The binder covered a mostly helical surface of a YhcG N-terminal domain-containing protein from Bacillota, where aliphatic and aromatic side chains were bordered by charged ones. All structures and binding outcomes described here were computed, and none was measured.

Target sequence: MDEIYAIGKVICQRPEKGAAVAAAEFLQANFPDRTGFSPRNVRRMRDFYRTYENDQRLLRLAMKIGWTLNVVIMEAELTSVQRISCLQRAAAERLSKKKLLEIILNDAFAEKPIDEPDEIC

Starting binder sequence: VNEEEFEGMSRKEQIKYLKKMLRIKLMIKAILGGLMFVNGKLYIEEYQQTLNEIEDYERQIKELEQ

Predicted structure:
Amino acid sequence: MDEIYAIGKVICQRPEKGAAVAAAEFLQANFPDRTGFSPRNVRRMRDFYRTYENDQRLLRLAMKIGWTLNVVIMEAELTSVQRISCLQRAAAERLSKKKLLEIILNDAFAEKPIDEPDEIC
Amino acid sequence: VNEEEFEGMSRKEQIKYLKKMLRIKLMIKAILGGLMFVNGKLYIEEYQQTLNEIEDYERQIKELEQ
């Protein structure tokens, strides 16, 4: 999770379009034995930094759960209250991806996202 | 990890932590170098700081592994 946050910070501080795609290409070129540096996943790392840069308590909760659960929480279009609840529960109960998705879809939080083509800064 | 937490770690834990931080800085170096090349932007101060941090982590690791 520390790598993800640091990568996201560097990209988020660069307003140029395509910075995440370029970063992904150079990460893959320099670290060919590593997985997870797809352009989509690198954009998610930027979004992770942006989500938590101003809230160290929520960041500490997000750091306790794996990347897969964090992606689910960020992409579920939760309110701030719902996101805090999901983070707290996922950290305390060591939720699987499947269980977290069930909670989101079955609870009052469960709404289909409105199609937003871009959540990038 | 602050300085007090680092000093309280065992030698083995300190080496593991420094190697993690070194890996992160190598990734940042790759991103900054690539972005300067592709976009023509100069991030020279941040890139130089990243290089200095890499050298510091490598020195600390070498000293601890002796």
């Amino acid at each position: 999770m520390d790598e993800i946050y640091a990568i996201g910070k560097v990209i988020c501080q660069r307003p140029e379009k395509g910075a995440a795609v370029a970063a992904a290409e150079f990460l893959q070129a320099n670290f060919p034995d590593r997985t997870g540096f797809s352009p989509r996943n690198v954009r998610r790392m930027r979004d992770f930094y942006r989500t938590y840069e101003n809230d160290q308590r929520l960041l500490r909760l997000a750091m306790k759960i794996g990347w897969t659960l964090n992606v689910v929480i960020m992409e579920a279009e939760l309110t701030s209250v719902q996101r805090i609840s999901c983070l707290q529960r996922a950290a305390a109960e060591r939720l699987s991806k499947k269980k977290l998705l069930e909670i989101i879809l079955n609870d009052a939080f469960a709404e289909k996202p409105i199609d937003e083509p871009d959540e990038i800064c | 990890v602050n300085e007090e937490e680092f000093e309280g770690m065992s030698r083995k834990e300190q080496i593991k932590y420094l190697k993690k931080m070194l890996r992160i800085k190598l990734m940042i170096k790759a991103i900054l170098g690539g972005l300067m090349f592709v976009n023509g932007k100069l991030y020279i101060e941040e890139y130089q700081q990243t290089l200095n941090e890499i050298e510091d982590y490598e020195r600390q690791i070498k000293e601890l592994e002796q």

The 66-residue binder laid its second helix across target A6, I7, V10, A19, A23, F26, L27 and F31. Target D2 and E3 lay at one edge of this patch, and R14 and E16 at another. Each step mutated the parent sequence, meaning the best binder so far, and was compared with it.

## Step 1: L35F

Binder L35, in the second helix, rested against target R14 and A19. Predicted affinity was essentially unchanged by L35F, and the parent sequence was kept. The ring reached target F26, but binder V38 lost its contact there, so gain and loss may have cancelled.

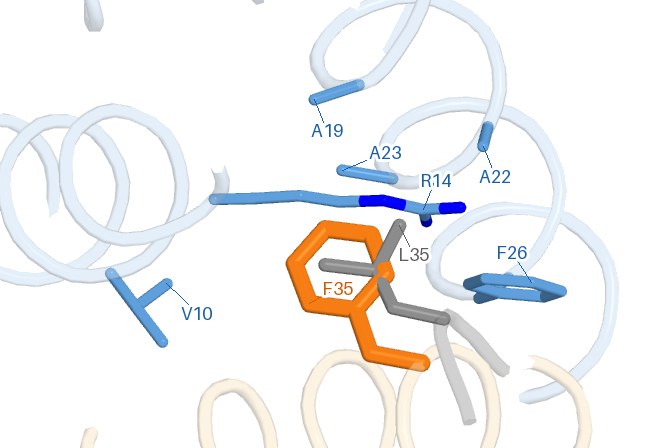
L35F is shown near target R14, A19 and F26, with the old side chain in gray, the new one in orange and target residues in blue. Only one of the repeated predictions is pictured each time, with dashes for its possible hydrogen bonds; the description keeps to bonds found in a majority of the models.

## Step 2: I24Y and E46W

Binder I24 lay against target D2 and E3, while E46, in the third helix, formed a salt bridge with target R14. The double mutant ranked far worse and could not be placed reliably on the target. Aromatic bulk or the lost charge pair could have been responsible.

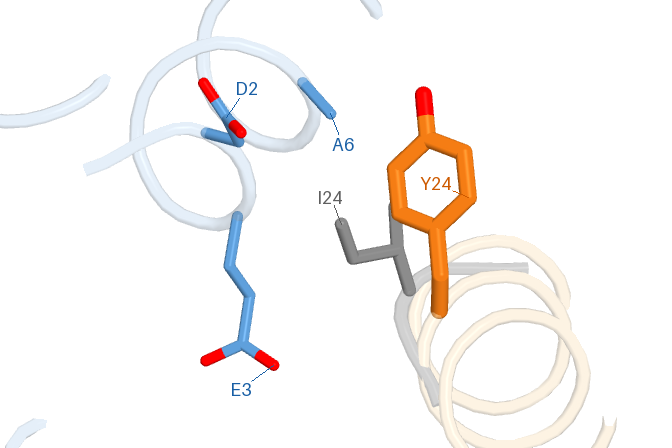
I24Y is shown with target D2, E3 and A6.

## Step 3: M27L and V38L

Both positions lay in the second helix, where M27 touched target E3, L27, F31 and F37, and V38 touched target F26. The calculation neither favored nor disfavored the pair. The leucine at 27 kept methionine's partners and added target I7, while L38 moved to target G18 and A22, apparently an even exchange.

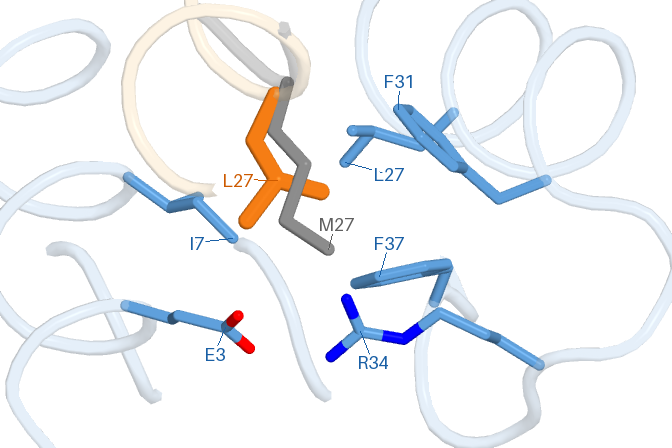
M27L is shown among target E3, I7, L27, F31 and F37.

## Step 4: K20L and N39L

Binder K20 formed a salt bridge with target D2, and N39 grazed target E16. With leucine at both second-helix positions, predicted binding was much weaker, and no dependable binding mode emerged. Nonpolar side chains probably suited these acidic edges poorly, although neither mutation was tested alone.

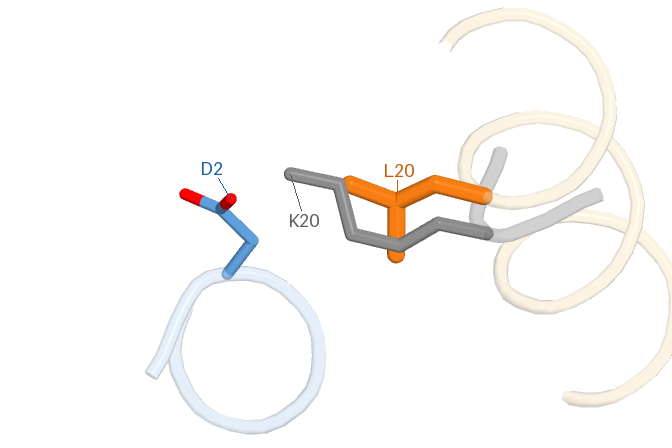
K20L is shown beside target D2.

## Step 5: L26E

Binder L26, in the second helix, leaned on target F31. L26E ranked about level with the parent sequence. Glutamate only brushed the ring, suggesting that this hydrophobic contact contributed little.

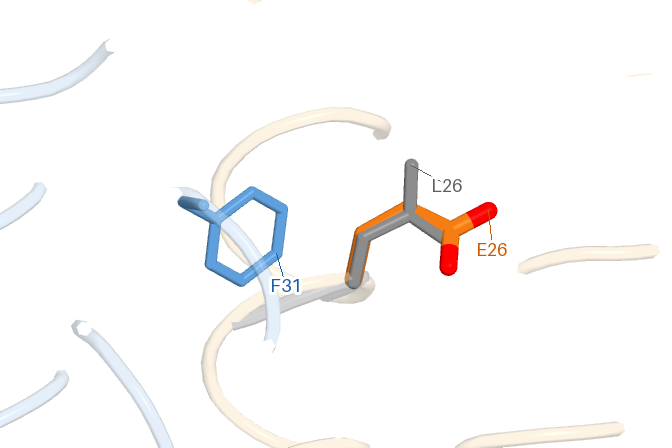
L26E is shown beside target F31.

## Step 6: Y43I

From a binder loop, Y43 lay against target R14 and hydrogen-bonded to target E16. Y43I decreased predicted affinity and left the complex poorly defined. Isoleucine has neither a hydroxyl for the glutamate nor a flat ring for the arginine, which may explain the loss.

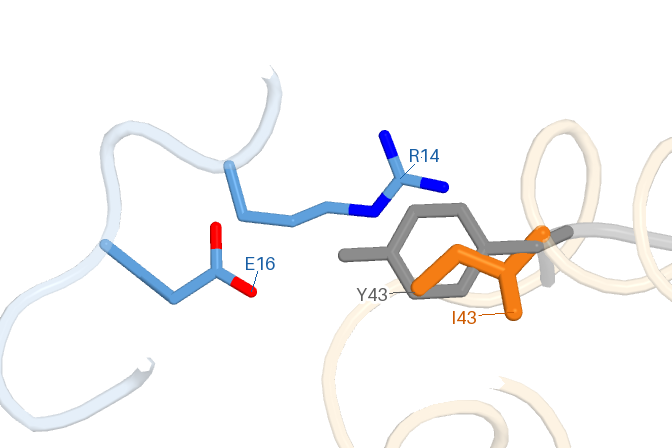
Y43I is shown with target R14 and E16.

## Step 7: K20N and E46Y

These mutations replaced the binder's salt-bridge partners for target D2 and R14, respectively. The variant was expected to be a weaker binder. N20 scarcely reached D2, and Y46 settled against target V10, a contact that seemingly did not make up for the missing charge pairs.

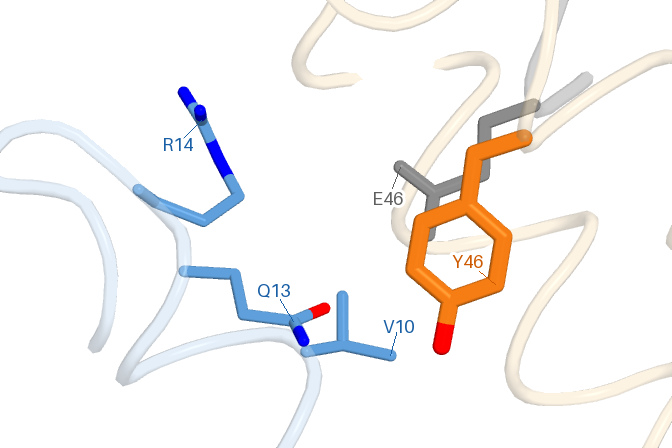
E46Y is shown with target V10, Q13 and R14.

## Step 8: M27L

Binder M27, which touched target E3, L27, F31 and F37, was mutated on its own. Predicted binding stayed about the same. Leucine retained those partners, suggesting that methionine's sulfur and flexibility were dispensable.

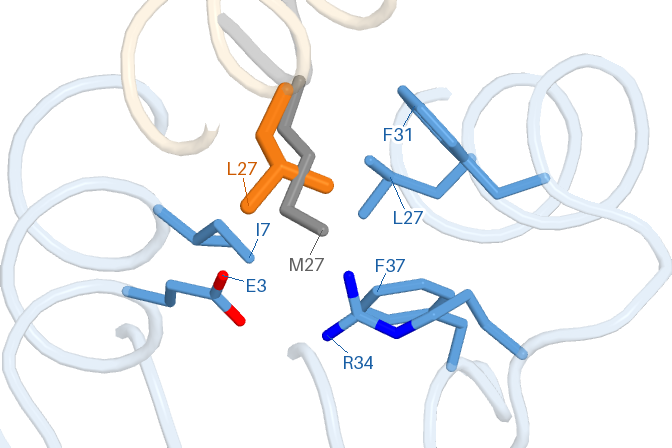
M27L is shown with target E3, L27, F31 and F37.

## Step 9: E46M

Binder E46, the partner of target R14, was exchanged for uncharged methionine. The calculation disfavored this mutation and gave no trustworthy placement. Because E46M stood alone, it offered the clearest evidence that the salt bridge mattered in this parent sequence.

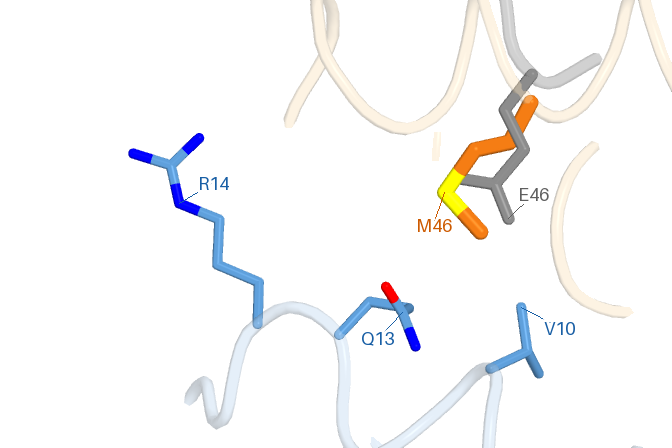
E46M is shown near target V10, Q13 and R14.

## Step 10: A30G

Binder A30, within the second helix, met target N30. A30G ranked worse, with an uncertain binding geometry. Glycine removes the contacting methyl group and tends to destabilize helices, and either effect could have contributed.

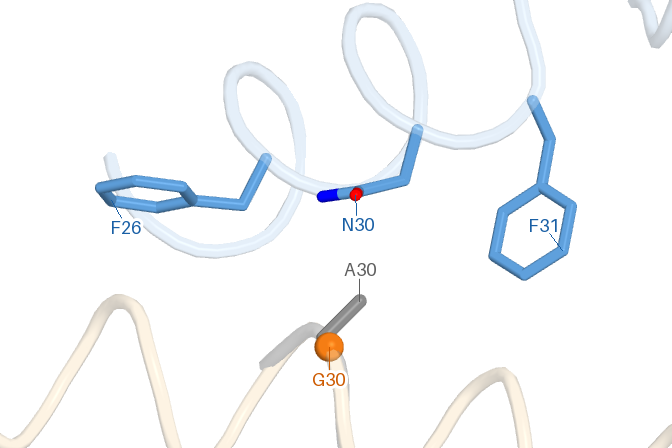
A30G is shown with target F26, N30 and F31.

## Step 11: G34R

Binder G34, a helical turn further along, made marginal contact with target F26. Predicted affinity fell sharply with G34R, and the binder could not be positioned with confidence. A long, charged side chain probably did not fit where the helix passed close to the target's ring.

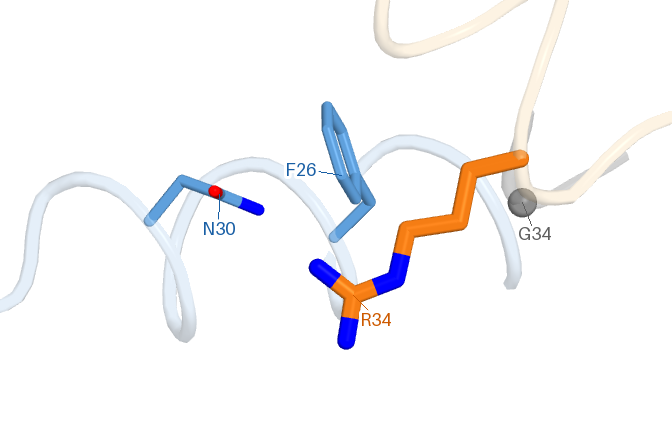
G34R is shown with target F26 and N30.

## Step 12: I24V and L32A

In the second helix, I24 contacted target D2 and E3, and L32 lightly touched target V10 and R14. Shortening both weakened predicted binding. V24 kept only E3, A32 merely skimmed R14, and binder L35 lost target A19. Thinner packing probably outweighed a new hydrogen bond from binder N39 to target E16.

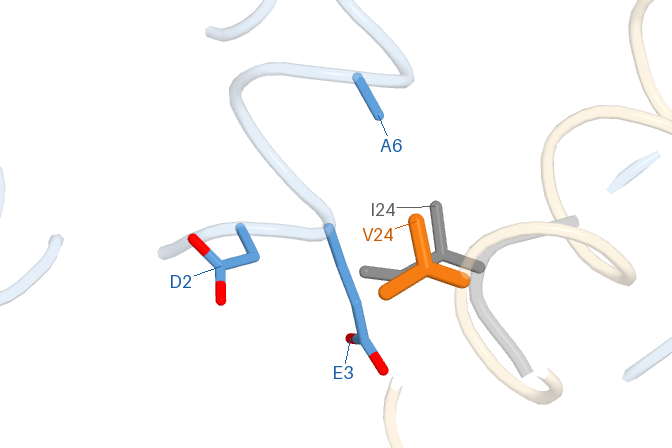
I24V is shown with target D2, E3 and A6.

## Step 13: M27A and K41E

Binder M27 lay among target E3, L27, F31 and F37, and the loop residue K41 lay against target E16. This pair was favored by the calculation and became the parent sequence. A27 touched only target I7, and E41 had no persistent partner. Binder R23, I28 and A30 gained contacts with target R34, I7 and F31, respectively, while L35 lost target A19. Alanine may have let the helix settle differently, or glutamate may have suited the nearby target R14, but the effects could not be separated.

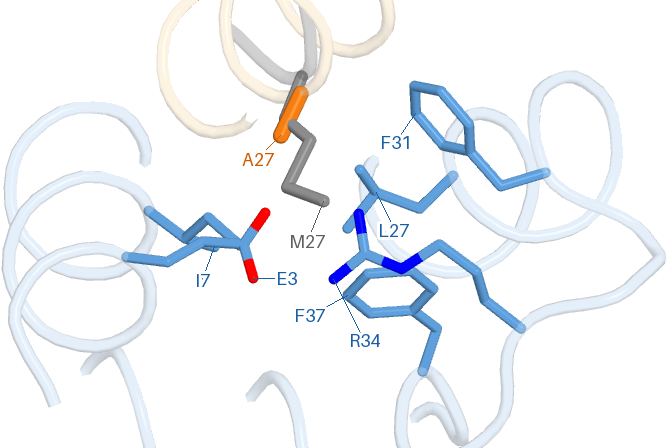
M27A is shown among target E3, I7, L27, F31 and R34.

## Step 14: L26M and I28L

Binder L26 contacted target F31, and I28 covered target A6, I7 and V10. The mutations made no appreciable difference to predicted affinity and were not kept. Both new residues retained the same partners, although binder I31 lost target V10. These sites apparently tolerated similar hydrophobic side chains.

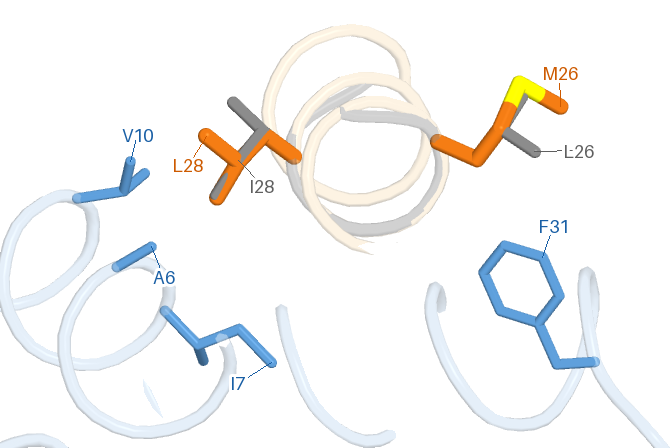
I28L and L26M are shown with target A6, I7, V10 and F31.

## Step 15: K20V and V38W

Binder K20 still paired with target D2, while V38 now only grazed target F26. The double mutant was expected to be a much weaker binder. V20 had no lasting target contact, and W38 lay against target G18 and A22. The lost salt bridge, tryptophan's bulk, or both may have been the cause.

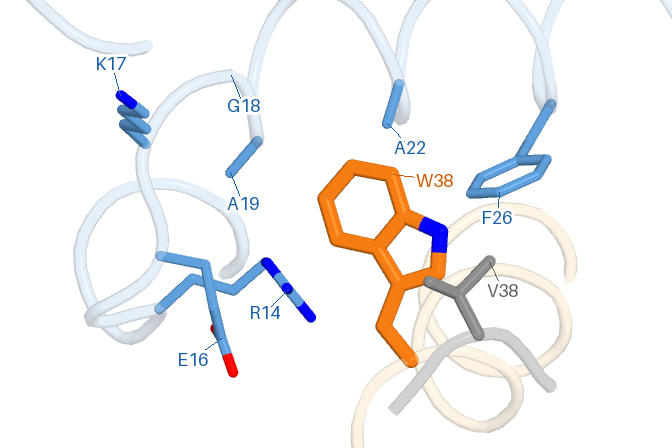
V38W is shown near target G18, A22 and F26.

## Step 16: L35F

In the current parent sequence, binder L35 touched target R14 and F26. Predicted affinity increased with L35F, which was carried forward. The ring kept both contacts and added target A19 and A22, probably filling the space over these small residues. The same mutation had been neutral in step 1, so its benefit seemed to depend on the M27A and K41E background.

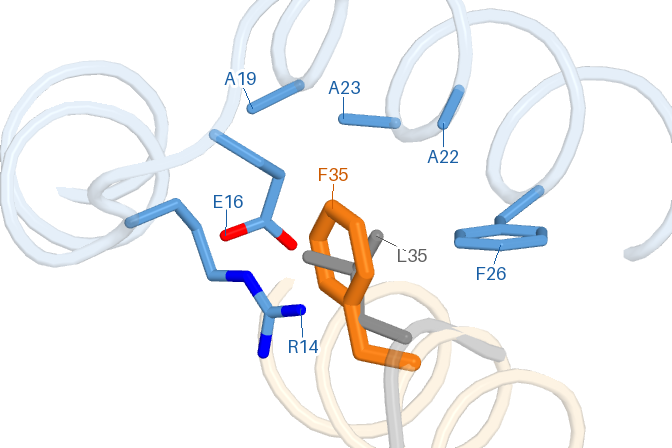
L35F is shown among target R14, A19, A22 and F26.

## Step 17: L32M and R59K

Binder L32 rested on target V10, while R59, in the third helix, had no consistent target contact. The variant ranked better and became the parent sequence. M32 stayed on V10, and K59 remained unengaged. Binder F35 gained target E16, while Y43 lost its packing and hydrogen bond with target R14. These shifts did not clearly explain the improvement.

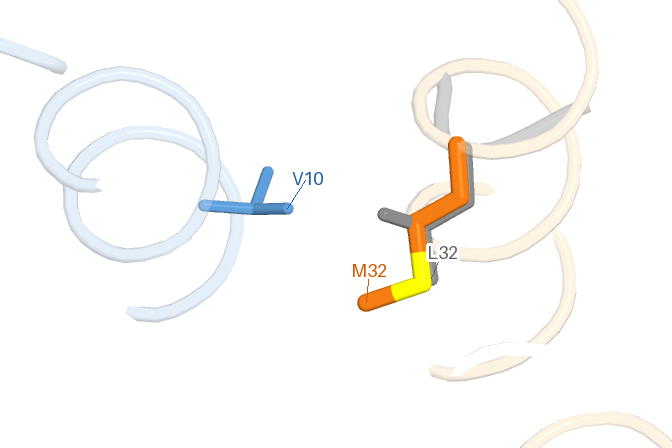
L32M is shown beside target V10.

## Step 18: R23H and E41K

Binder R23, in the second helix, formed a salt bridge with target E3 and lay against the like-charged target R34. Binder E41 now paired with target R14. Predicted binding was far weaker for the double mutant. H23 hardly reached E3, K41 found no stable partner, and binder F35 lost target E16, although Y43 regained R14. Losing both salt bridges was the likeliest cause.

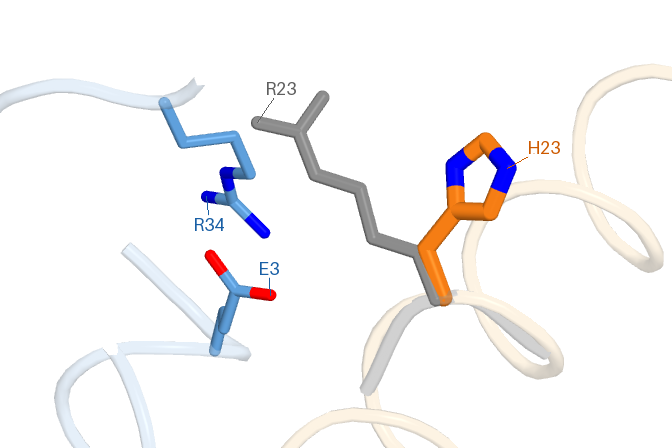
R23H is shown with target E3 and R34.

## The final design

The best design came from step 17 and carried M27A, L32M, L35F, K41E and R59K. It ranked far better than the starting binder, with a confidently modelled interface.

Final binder sequence: VNEEEFEGMSRKEQIKYLKKMLRIKLAIKAIMGGFMFVNGELYIEEYQQTLNEIEDYEKQIKELEQ

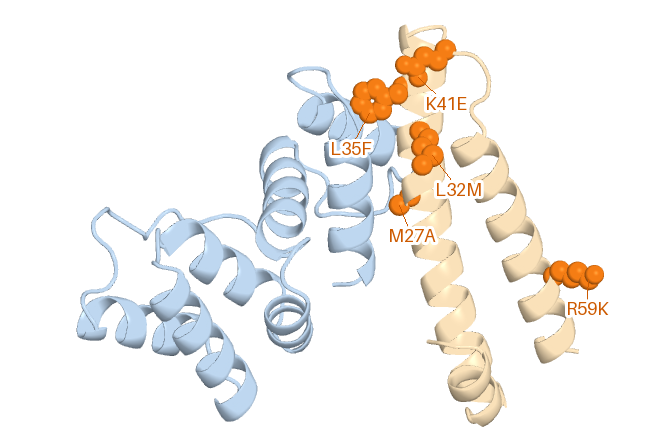
The final complex is shown with the target in pale blue, the binder in pale orange and side chains that differ from the start as orange spheres.

The predictions favored a helix with a hydrophobic face. Binder I28, I31 and M32 covered the patch around target V10, and phenylalanine at 35 spanned target R14, A19, A22 and F26. Small residues suited the rest of this face, with glycine at 34, alanine at 30 and, alongside K41E, alanine at 27. Position 26 was permissive.

At the edges, the predictions favored complementary charges, with binder K20 and R23 facing target D2 and E3, and glutamate facing target R14, from position 46 initially and 41 finally. Evidence for positions 20, 23 and 41 came only from paired mutations. Changes to avoid were removal of these charges, isoleucine in place of Y43, glycine at 30 and arginine at 34. Large aromatics at 24 or 38, and shorter residues at 24 and 32, were also disfavored, though only in combinations.